# Nanobody substitutions against Micromonospora YbaB

The target was the nucleoid-associated protein YbaB from Micromonospora.

Target sequence: MADRAARARTLSTQVQALTGSATSPDRSVQVTVDSSGLLIDLRLDERIRQHPSAQTARHIMDTTRAAHADLLKRLTEATTETLGDSDPTGRAVIDSYQRRLGAQESRPDVQR

Starting nanobody, numbered sequentially along the chain: EVQLVESGGGLVQAGGSLRLSCVASGITIGGSLNAWYRQPPGNERDWVATIIGNETFYADSVKGRFTVSRDNAKNTLYLQMNSLEPEDTATYYCWDLAEDIWGQGTLVTVSS

Predicted starting complex, target first:
């Protein structure tokens, strides 16, 4: 009883404060997104001056997609810890969020 | 005493709207996961919508038509139902994860 209520409160707090973040492999780009997938912080290292601007733009887009993946990962972990791996409602919640985040993302510019 | 009480059900014509309320007493719902479920006549209970923190999640069958919300000052969970269809006919239940309790349900009948 108390354990269940504590887990429920933890889940609610984690989701209420939910953000996603990622850093590019060369650490030149760092992105933070809010729970809707909106970019709320972007940090660029001075190393970007050593690259064509198109490459930096691609790194930003890739890092943003990684931040969205981090959002989904965090929600999935929190929901699974509270409801279990195989709970149909928990899976429905996770799937709903994944579809929402997919609608927010753009395809890489290289494909256009 | 820990209690959830649904209200706002009734008879409505297809295309109409209803707002369901779920008033909690003996618990605080703002720090938990809350959900709406529905049970169509002669069928199993189906998940409808969930609110966790400030995030909302919906079954595909109701997405875009239903909106779940919570008023913490009134300790009340809401379900706004628009563009109702006969297939939405069911008894609607609210649920609180932390206490694992259900309301008594409120009947919604959508006529064609």
């Amino acid at each position: 009883m108390a354990d269940r209520a504590a887990r429920a409160r933890t889940l609610s707090t984690q989701v209420q404060a939910l953000t996603g973040s990622a850093t590019s492999p060369d650490r030149s780009v760092q992105v933070t997104v809010d729970s809707s997938g909106l970019l709320i912080d972007l940090r660029l290292d001075e190393r970007i001056r050593q690259h064509p601007s198109a490459q930096t733009a691609r790194h930003i887009m890739d890092t943003t997609r990684a931040a969205h993946a981090d959002l989904l990962k965090r929600l999935t972990e929190a929901t699974t810890e509270t409801l279990g791996d195989s709970d149909p409602t928990g899976r429905a919640v996770i799937d709903s969020y994944q579809r929402r985040l997919g609608a927010q993302e753009s395809r890489p510019d290289v494909q256009r | 005493e820990v209690q959830l009480v649904e209200s706002g059900g009734g008879l409505v014509q297809a295309g109409g709207s209803l707002r369901l309320s779920c008033v909690a007493s003996g618990i605080t719902i703002g720090g938990s996961l809350n959900a709406w479920y529905r049970q169509p006549p002669g069928n199993e209970r189906d998940w409808v919508a969930t609110i966790i923190g400030n995030e909302t999640f919906y079954a595909d069958s109701v997405k875009g038509r239903f909106t779940v919300s919570r008023d913490n000052a009134k300790n009340t969970l809401y379900l706004q139902m628009n563009s109702l269809e006969p297939e939405d006919t069911a008894t609607y239940y609210c649920w609180d994860l932390a206490e694992d309790i259900w309301g008594q349900g409120t009947l919604v009948t959508v006529s064609s």

All structures and outcomes were computed, not measured by experiment.

## Step 1: G30S and T56W

The entry for G30S with T56W read: binder likely far looser than the starting design. Binder G30 in CDR1 had grazed target S12, and T56 in CDR2 had grazed target R100. The variant could not be placed reliably, so its contacts offered no explanation. The starting sequence remained the working design.

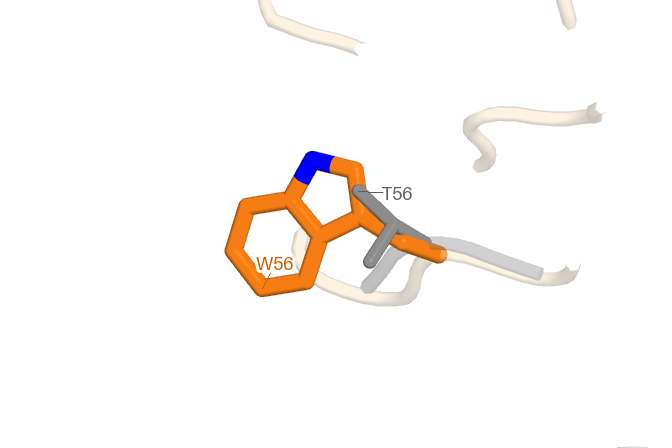
T56W overlaid on the earlier pose, with the old side chain gray and the new one orange; target residues, blue in these close-ups, were too distant to draw. Here and below, any dashes link polar atoms that lie close in one sampled model; the text counts only contacts that most of the models share.

## Step 2: S32L and N54G

Put simply, S32L with N54G was predicted to make the binder hold the target far less tightly. S32 in CDR1 had sat lightly against target A8 and S12, and N54 in CDR2 near target Q16. One small polar side chain became bulky and another side chain disappeared, but without a trustworthy pose neither change could be singled out. Both were dropped.

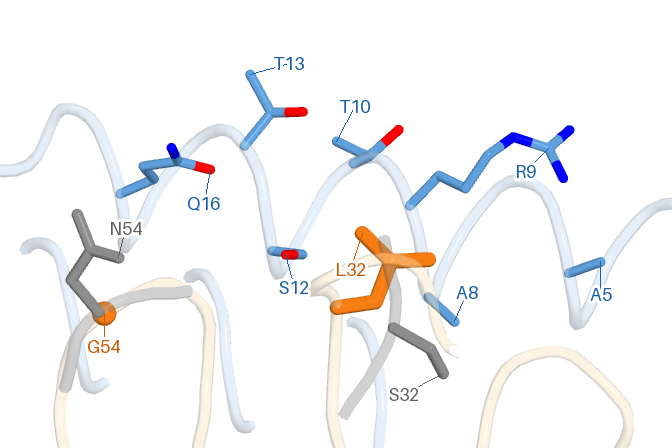
S32L and N54G overlaid on the earlier pose, with target residues including A8, R9, S12 and Q16.

## Step 3: L33I and N54L

With L33I and N54L, predicted binding suffered. L33 in CDR1 had made marginal contact with target L11 and L83, and isoleucine kept its hydrophobic character while moving the branch closer to the backbone. N54L removed a polar group near target Q16. The modelled placement was too uncertain to interpret, and the working design stood.

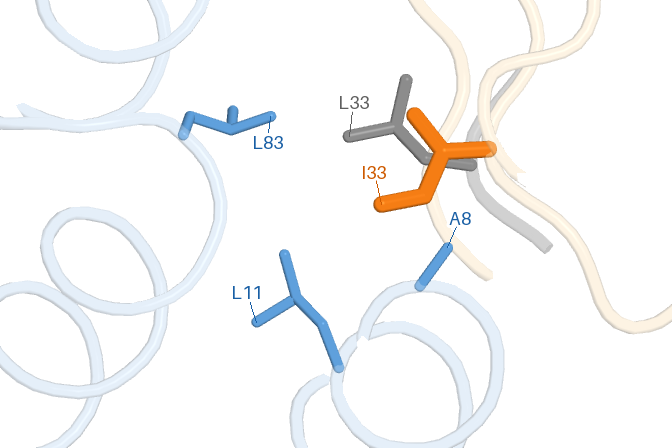
L33I with target A8, L11 and L83.

## Step 4: T50V, T56Q and L97Y

With T50V, T56Q and L97Y in place, the working design was expected to be outperformed as a binder. In CDR3, L97 had rested against target A8 and L83 and formed a backbone hydrogen bond to target R4. Tyrosine kept these contacts, added packing against target R4 and T82, and hydrogen-bonded to R7 and the backbone of T82. A ring tipped with a hydroxyl seemed to suit this mix of nonpolar surface and polar partners.

In CDR2, V50 met target V93 as threonine had, and Q56 gained a backbone hydrogen bond to target R100. Binder L33 settled against target L83, while binder F57 lost target L75. Tyrosine added the most contacts, although its contribution was not isolated. All three substitutions were carried forward.

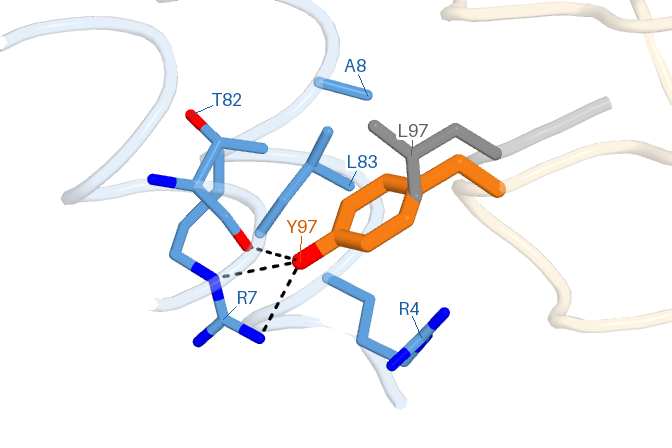
L97Y with target R4, R7, A8, T82 and L83.

## Step 5: G31L and G53F

For G31L with G53F, the verdict was a binder likely far looser than the working design. G53 in CDR2 had formed a backbone hydrogen bond to target S12; phenylalanine lost it and leaned on target Q16. In CDR1, L31 still brushed target A8 and R9 but no longer S12. The glycines may have let both loops approach this helix closely. Neither substitution was kept.

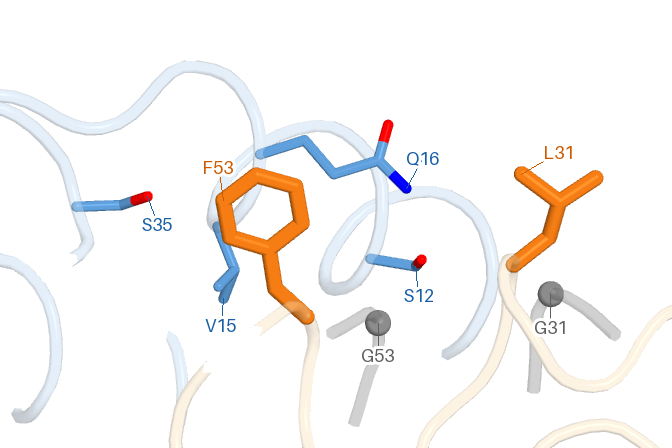
G53F and G31L with target S12, V15, Q16 and S35.

## Step 6: N54Q and F57L

In short, N54Q with F57L was predicted to weaken the binder's hold. Both lay in CDR2. The longer Q54 made fuller contact with target Q16, and L57 still met target V93, S96 and Y97. However, binder I52 lost contact with target V93, and Q56 lost its backbone hydrogen bond to target R100. The loop may have seated less well, and the pair was discarded.

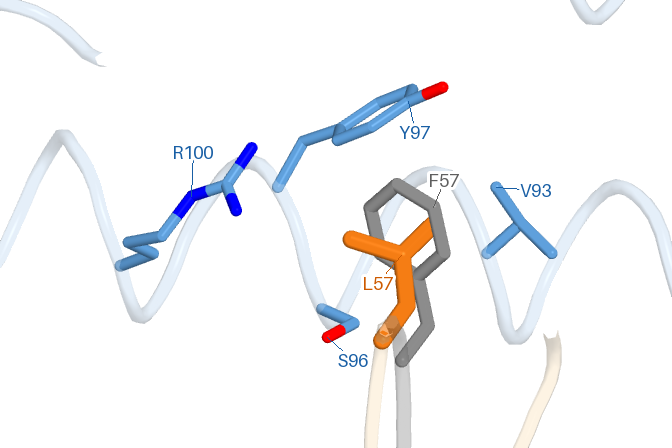
F57L with target V93, S96, Y97 and R100.

## Step 7: F57M and Y97W

As for F57M with Y97W, computed binding suffered greatly. Methionine replaced the rigid ring lying against target V93, S96 and Y97 with a flexible chain. Tryptophan enlarged the binder's residue 97 and removed its hydroxyl, the likely partner of target R7 and the T82 backbone. No dependable pose emerged to test either explanation, and the working design was unchanged.

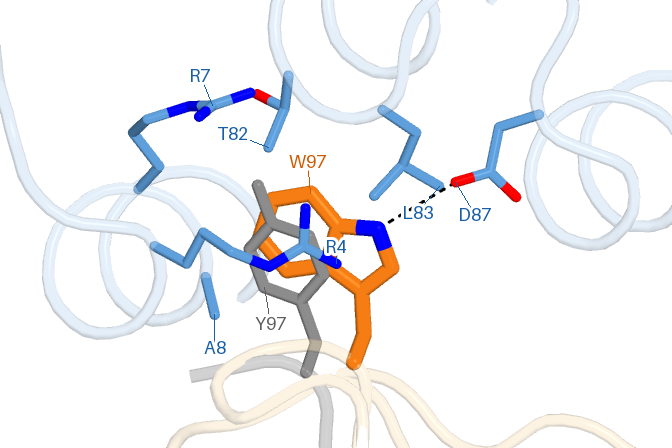
Y97W with target R4, R7, A8, T82, L83 and D87.

## Step 8: G53K, Y58H and Y97T

Had G53K, Y58H and Y97T gone ahead, the working design would have been the better binder by a wide predicted margin. Lysine put a long, charged chain where glycine had bonded to target S12. Y58 in CDR2 had only skimmed target S96 and R99. Threonine at 97 was probably too short to span the tyrosine's contacts, but the variant's placement was unresolved. None was retained.

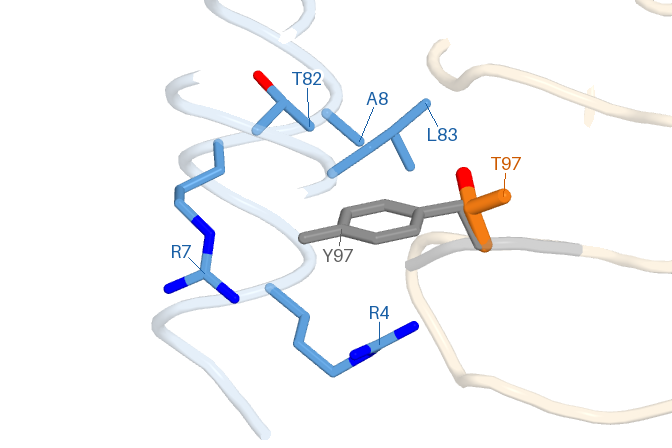
Y97T overlaid on the earlier pose, with target R4, R7, A8, T82 and L83.

## Step 9: Q56T and A98S

The result for Q56T with A98S was a binder likely tighter than the working design. Restoring threonine at 56 preserved the backbone hydrogen bond to target R100, so that bond did not need glutamine. In CDR3, S98 lay against target A5 just as alanine had. These unchanged contacts did not explain the gain. Both substitutions entered the working design.

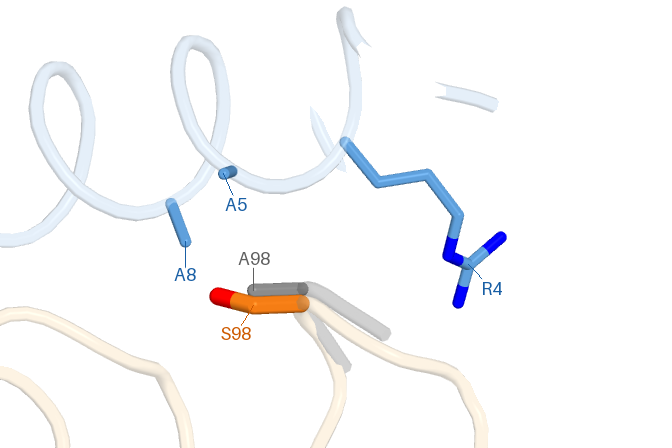
A98S with target R4, A5 and A8.

## Step 10: S32I and E55N

Put simply, S32I with E55N was expected to make the binder stick far less tightly. E55 in CDR2 had touched target V15, hydrogen-bonded to S35 and formed a salt bridge with R100. The shorter, neutral asparagine kept only V15.

I32 gained packing against target A8 and R9, and binder I52 reached target S12, but binder Y97 lost both its contacts with target T82. The added packing apparently did not offset these losses, and the pair was set aside.

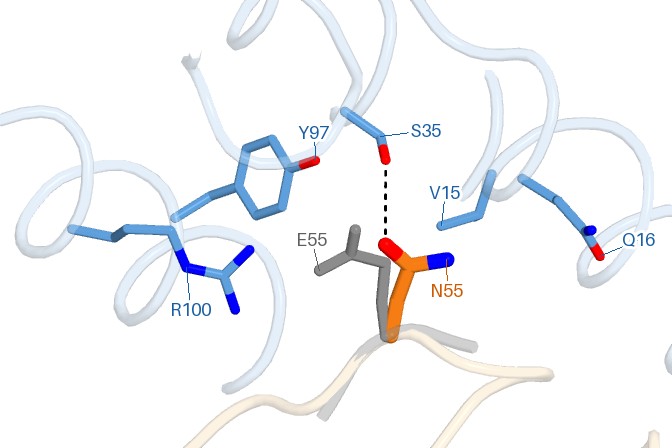
E55N with target V15, Q16, S35, Y97 and R100.

## Step 11: G31D, Y97R and S98L

On G31D, Y97R and S98L together, predicted binding fell sharply. Aspartate added bulk and charge near target A8, R9 and S12, and leucine enlarged the small residue facing target A5. Arginine brought positive charge toward target R4 and R7. Crowding and repulsion were plausible, though no credible pose was available to show them. All three were dropped.

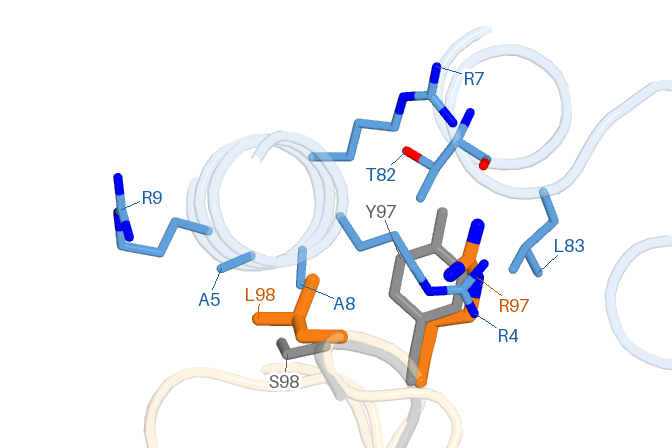
Y97R and S98L overlaid on the earlier pose, with target residues including R4, A5, R7, A8 and L83.

## Step 12: S32D and E55F

Against a variant carrying S32D and E55F, the working design was predicted to remain much the better binder. D32 made fuller contact with target A8. F55 lay against target V15, Q16 and S35, but lost the S35 hydrogen bond and R100 salt bridge. As in step 10, this suggested that packing could not replace the carboxylate, although position 32 changed both times. Neither substitution was adopted.

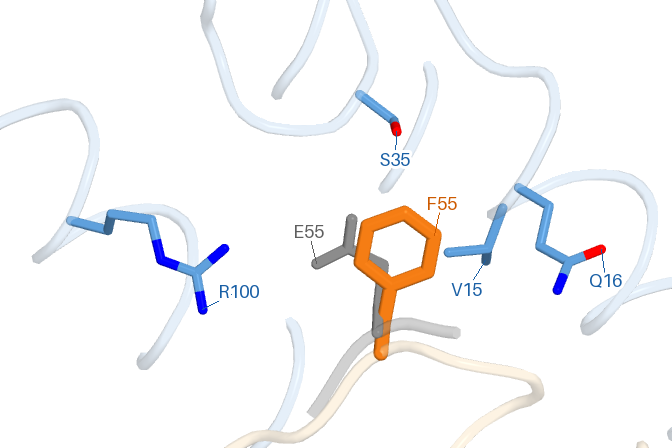
E55F with target V15, Q16, S35 and R100.

## Step 13: L33W, W95E and D100Q

The entry for L33W, W95E and D100Q read: binder likely far looser than the working design. Tryptophan enlarged the residue resting on target L83. In CDR3, W95E replaced a ring that had grazed target R4 with an acid, while D100Q removed the charge behind a salt bridge to that arginine. The complex could not be modelled with confidence, leaving the cause open. The working design stood.

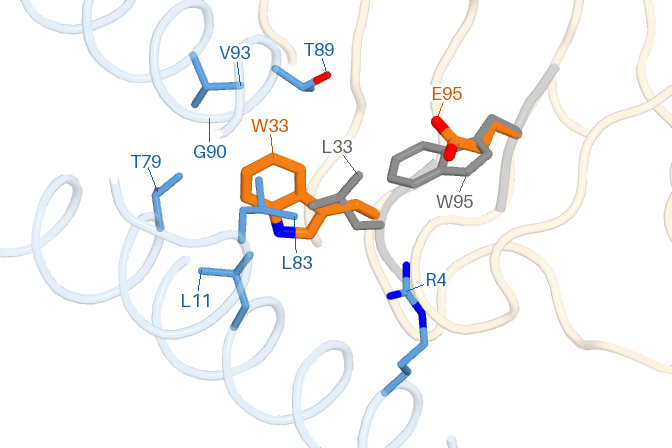
L33W and W95E overlaid on the earlier pose, with target residues including R4, L11, L83, T89 and V93.

## Step 14: G53W and T56D

In plain terms, G53W with T56D was predicted to loosen binding greatly. Both original residues had made backbone hydrogen bonds, G53 to target S12 and T56 to target R100. The new pose was unreliable, so no pairing of aspartate with R100 could be established. Like phenylalanine and lysine, tryptophan may have been too large for position 53. The pair was not kept.

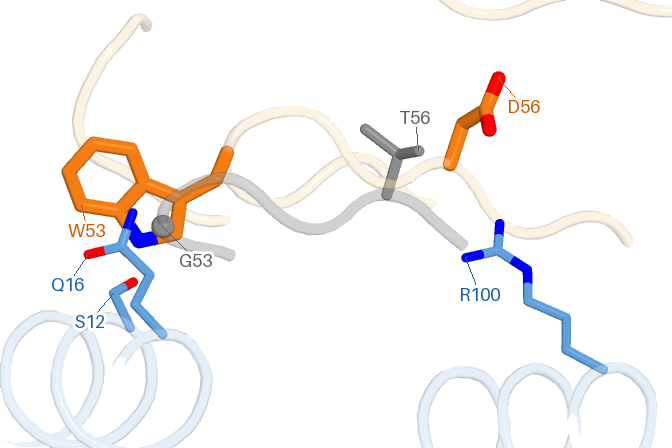
G53W and T56D with target S12, Q16 and R100.

## Step 15: V50T and N54S

With V50T and N54S, predicted binding improved. The restored T50 met target V93 as valine had, and S54 stayed in light contact with target Q16. Binder Y58 gained a backbone hydrogen bond to target S96, while F57 lost its packing there. A small polar residue may have suited position 54 better than glycine, leucine or glutamine, though none was tried alone. Both substitutions were carried forward.

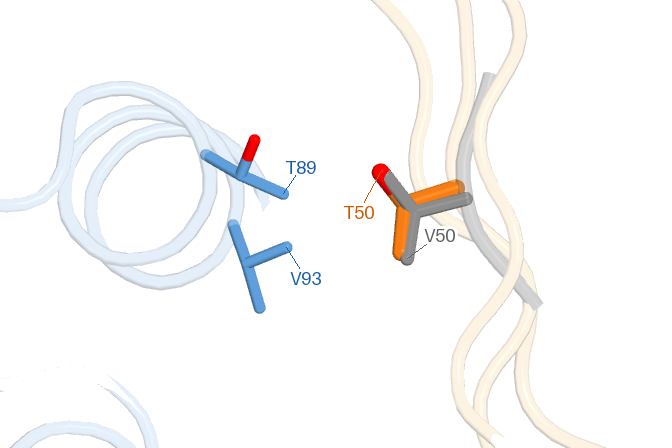
V50T with target T89 and V93.

## Step 16: I52K and F57M

Had I52K and F57M been adopted, the expected result was a far poorer binder than the working design. I52 in CDR2 had covered target L11 and V15, a hydrophobic patch where burying lysine's charge would probably be costly. Methionine removed the ring facing target V93 and Y97. The model gave no firm placement, and both were discarded.

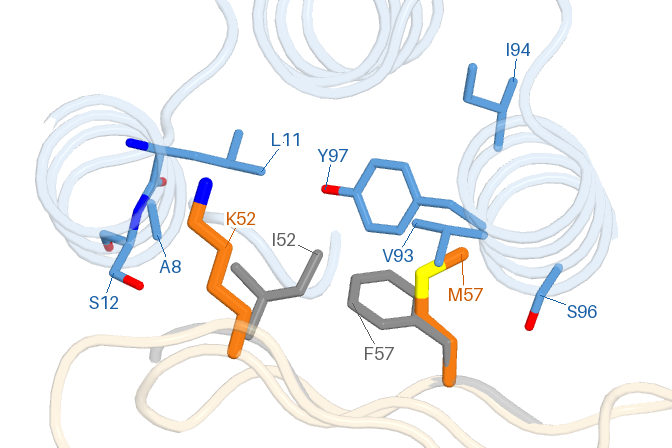
F57M and I52K overlaid on the earlier pose, with target residues including L11, S12, V93, S96 and Y97.

## Step 17: G31N, I52T and F57I

For G31N, I52T and F57I, the verdict was a binder likely far looser than the working design. Asparagine added a side chain beside target A8, R9 and S12. Threonine offered less hydrophobic surface to target L11 and V15, and isoleucine lacked the flat ring that had met target V93 and Y97. An uncertain pose left these explanations tentative, and none of the three was kept.

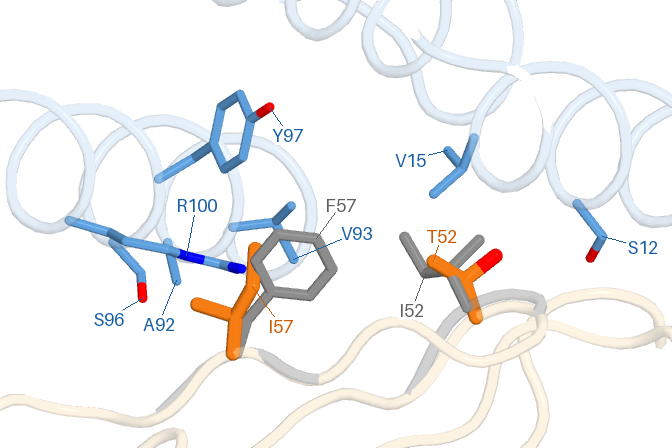
F57I and I52T overlaid on the earlier pose, with target residues including V15, V93, S96 and Y97.

## The resulting design and what the target favored

The best design came from step 15. It differed from the start by N54S, L97Y and A98S, since positions 50 and 56 had returned to threonine. It was predicted to bind far better than the start, with moderate confidence in the modelled interface.

Final sequence: EVQLVESGGGLVQAGGSLRLSCVASGITIGGSLNAWYRQPPGNERDWVATIIGSETFYADSVKGRFTVSRDNAKNTLYLQMNSLEPEDTATYYCWDYSEDIWGQGTLVTVSS

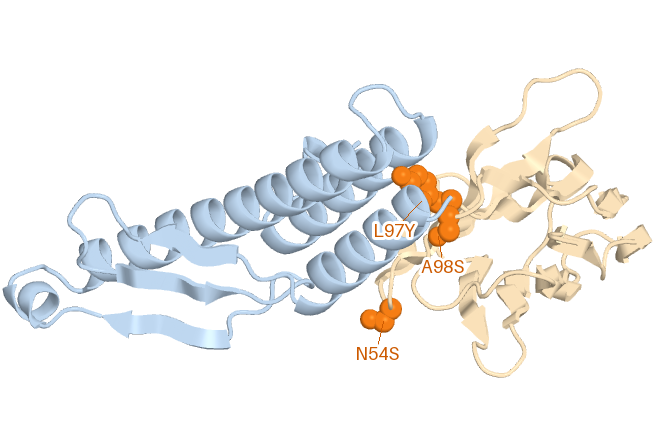
The final complex, with the target pale blue, the binder pale orange and side chains that differ from the start as orange spheres.

The predictions favored tyrosine at binder position 97, combining packing around target R4, A8, T82 and L83 with hydrogen bonds. They also favored keeping hydrophobic side chains on hydrophobic patches: L33 on target L83, I52 on target L11 and V15, and aromatic F57 on target V93 and Y97.

Acids suited the target's arginines in the model, with binder E55 pairing with R100, D100 with R4 and framework D60 with R99. Binder T56 and Y58 added backbone hydrogen bonds, and T50 covered target V93. Framework Y37 bonded to target T89 and W47 lay against target A92 and S96, but no framework position was varied.

Near the target helix running from A5 to Q16, the predictions favored small residues: glycine at 31 and 53, and serine at 32, 54 and 98. They argued against bulk there, against neutralizing E55 or D100, against polar residues at 52, and against replacing binder F57 or Y97. Because every step combined substitutions, these preferences remained inferences, firmest where several variants agreed.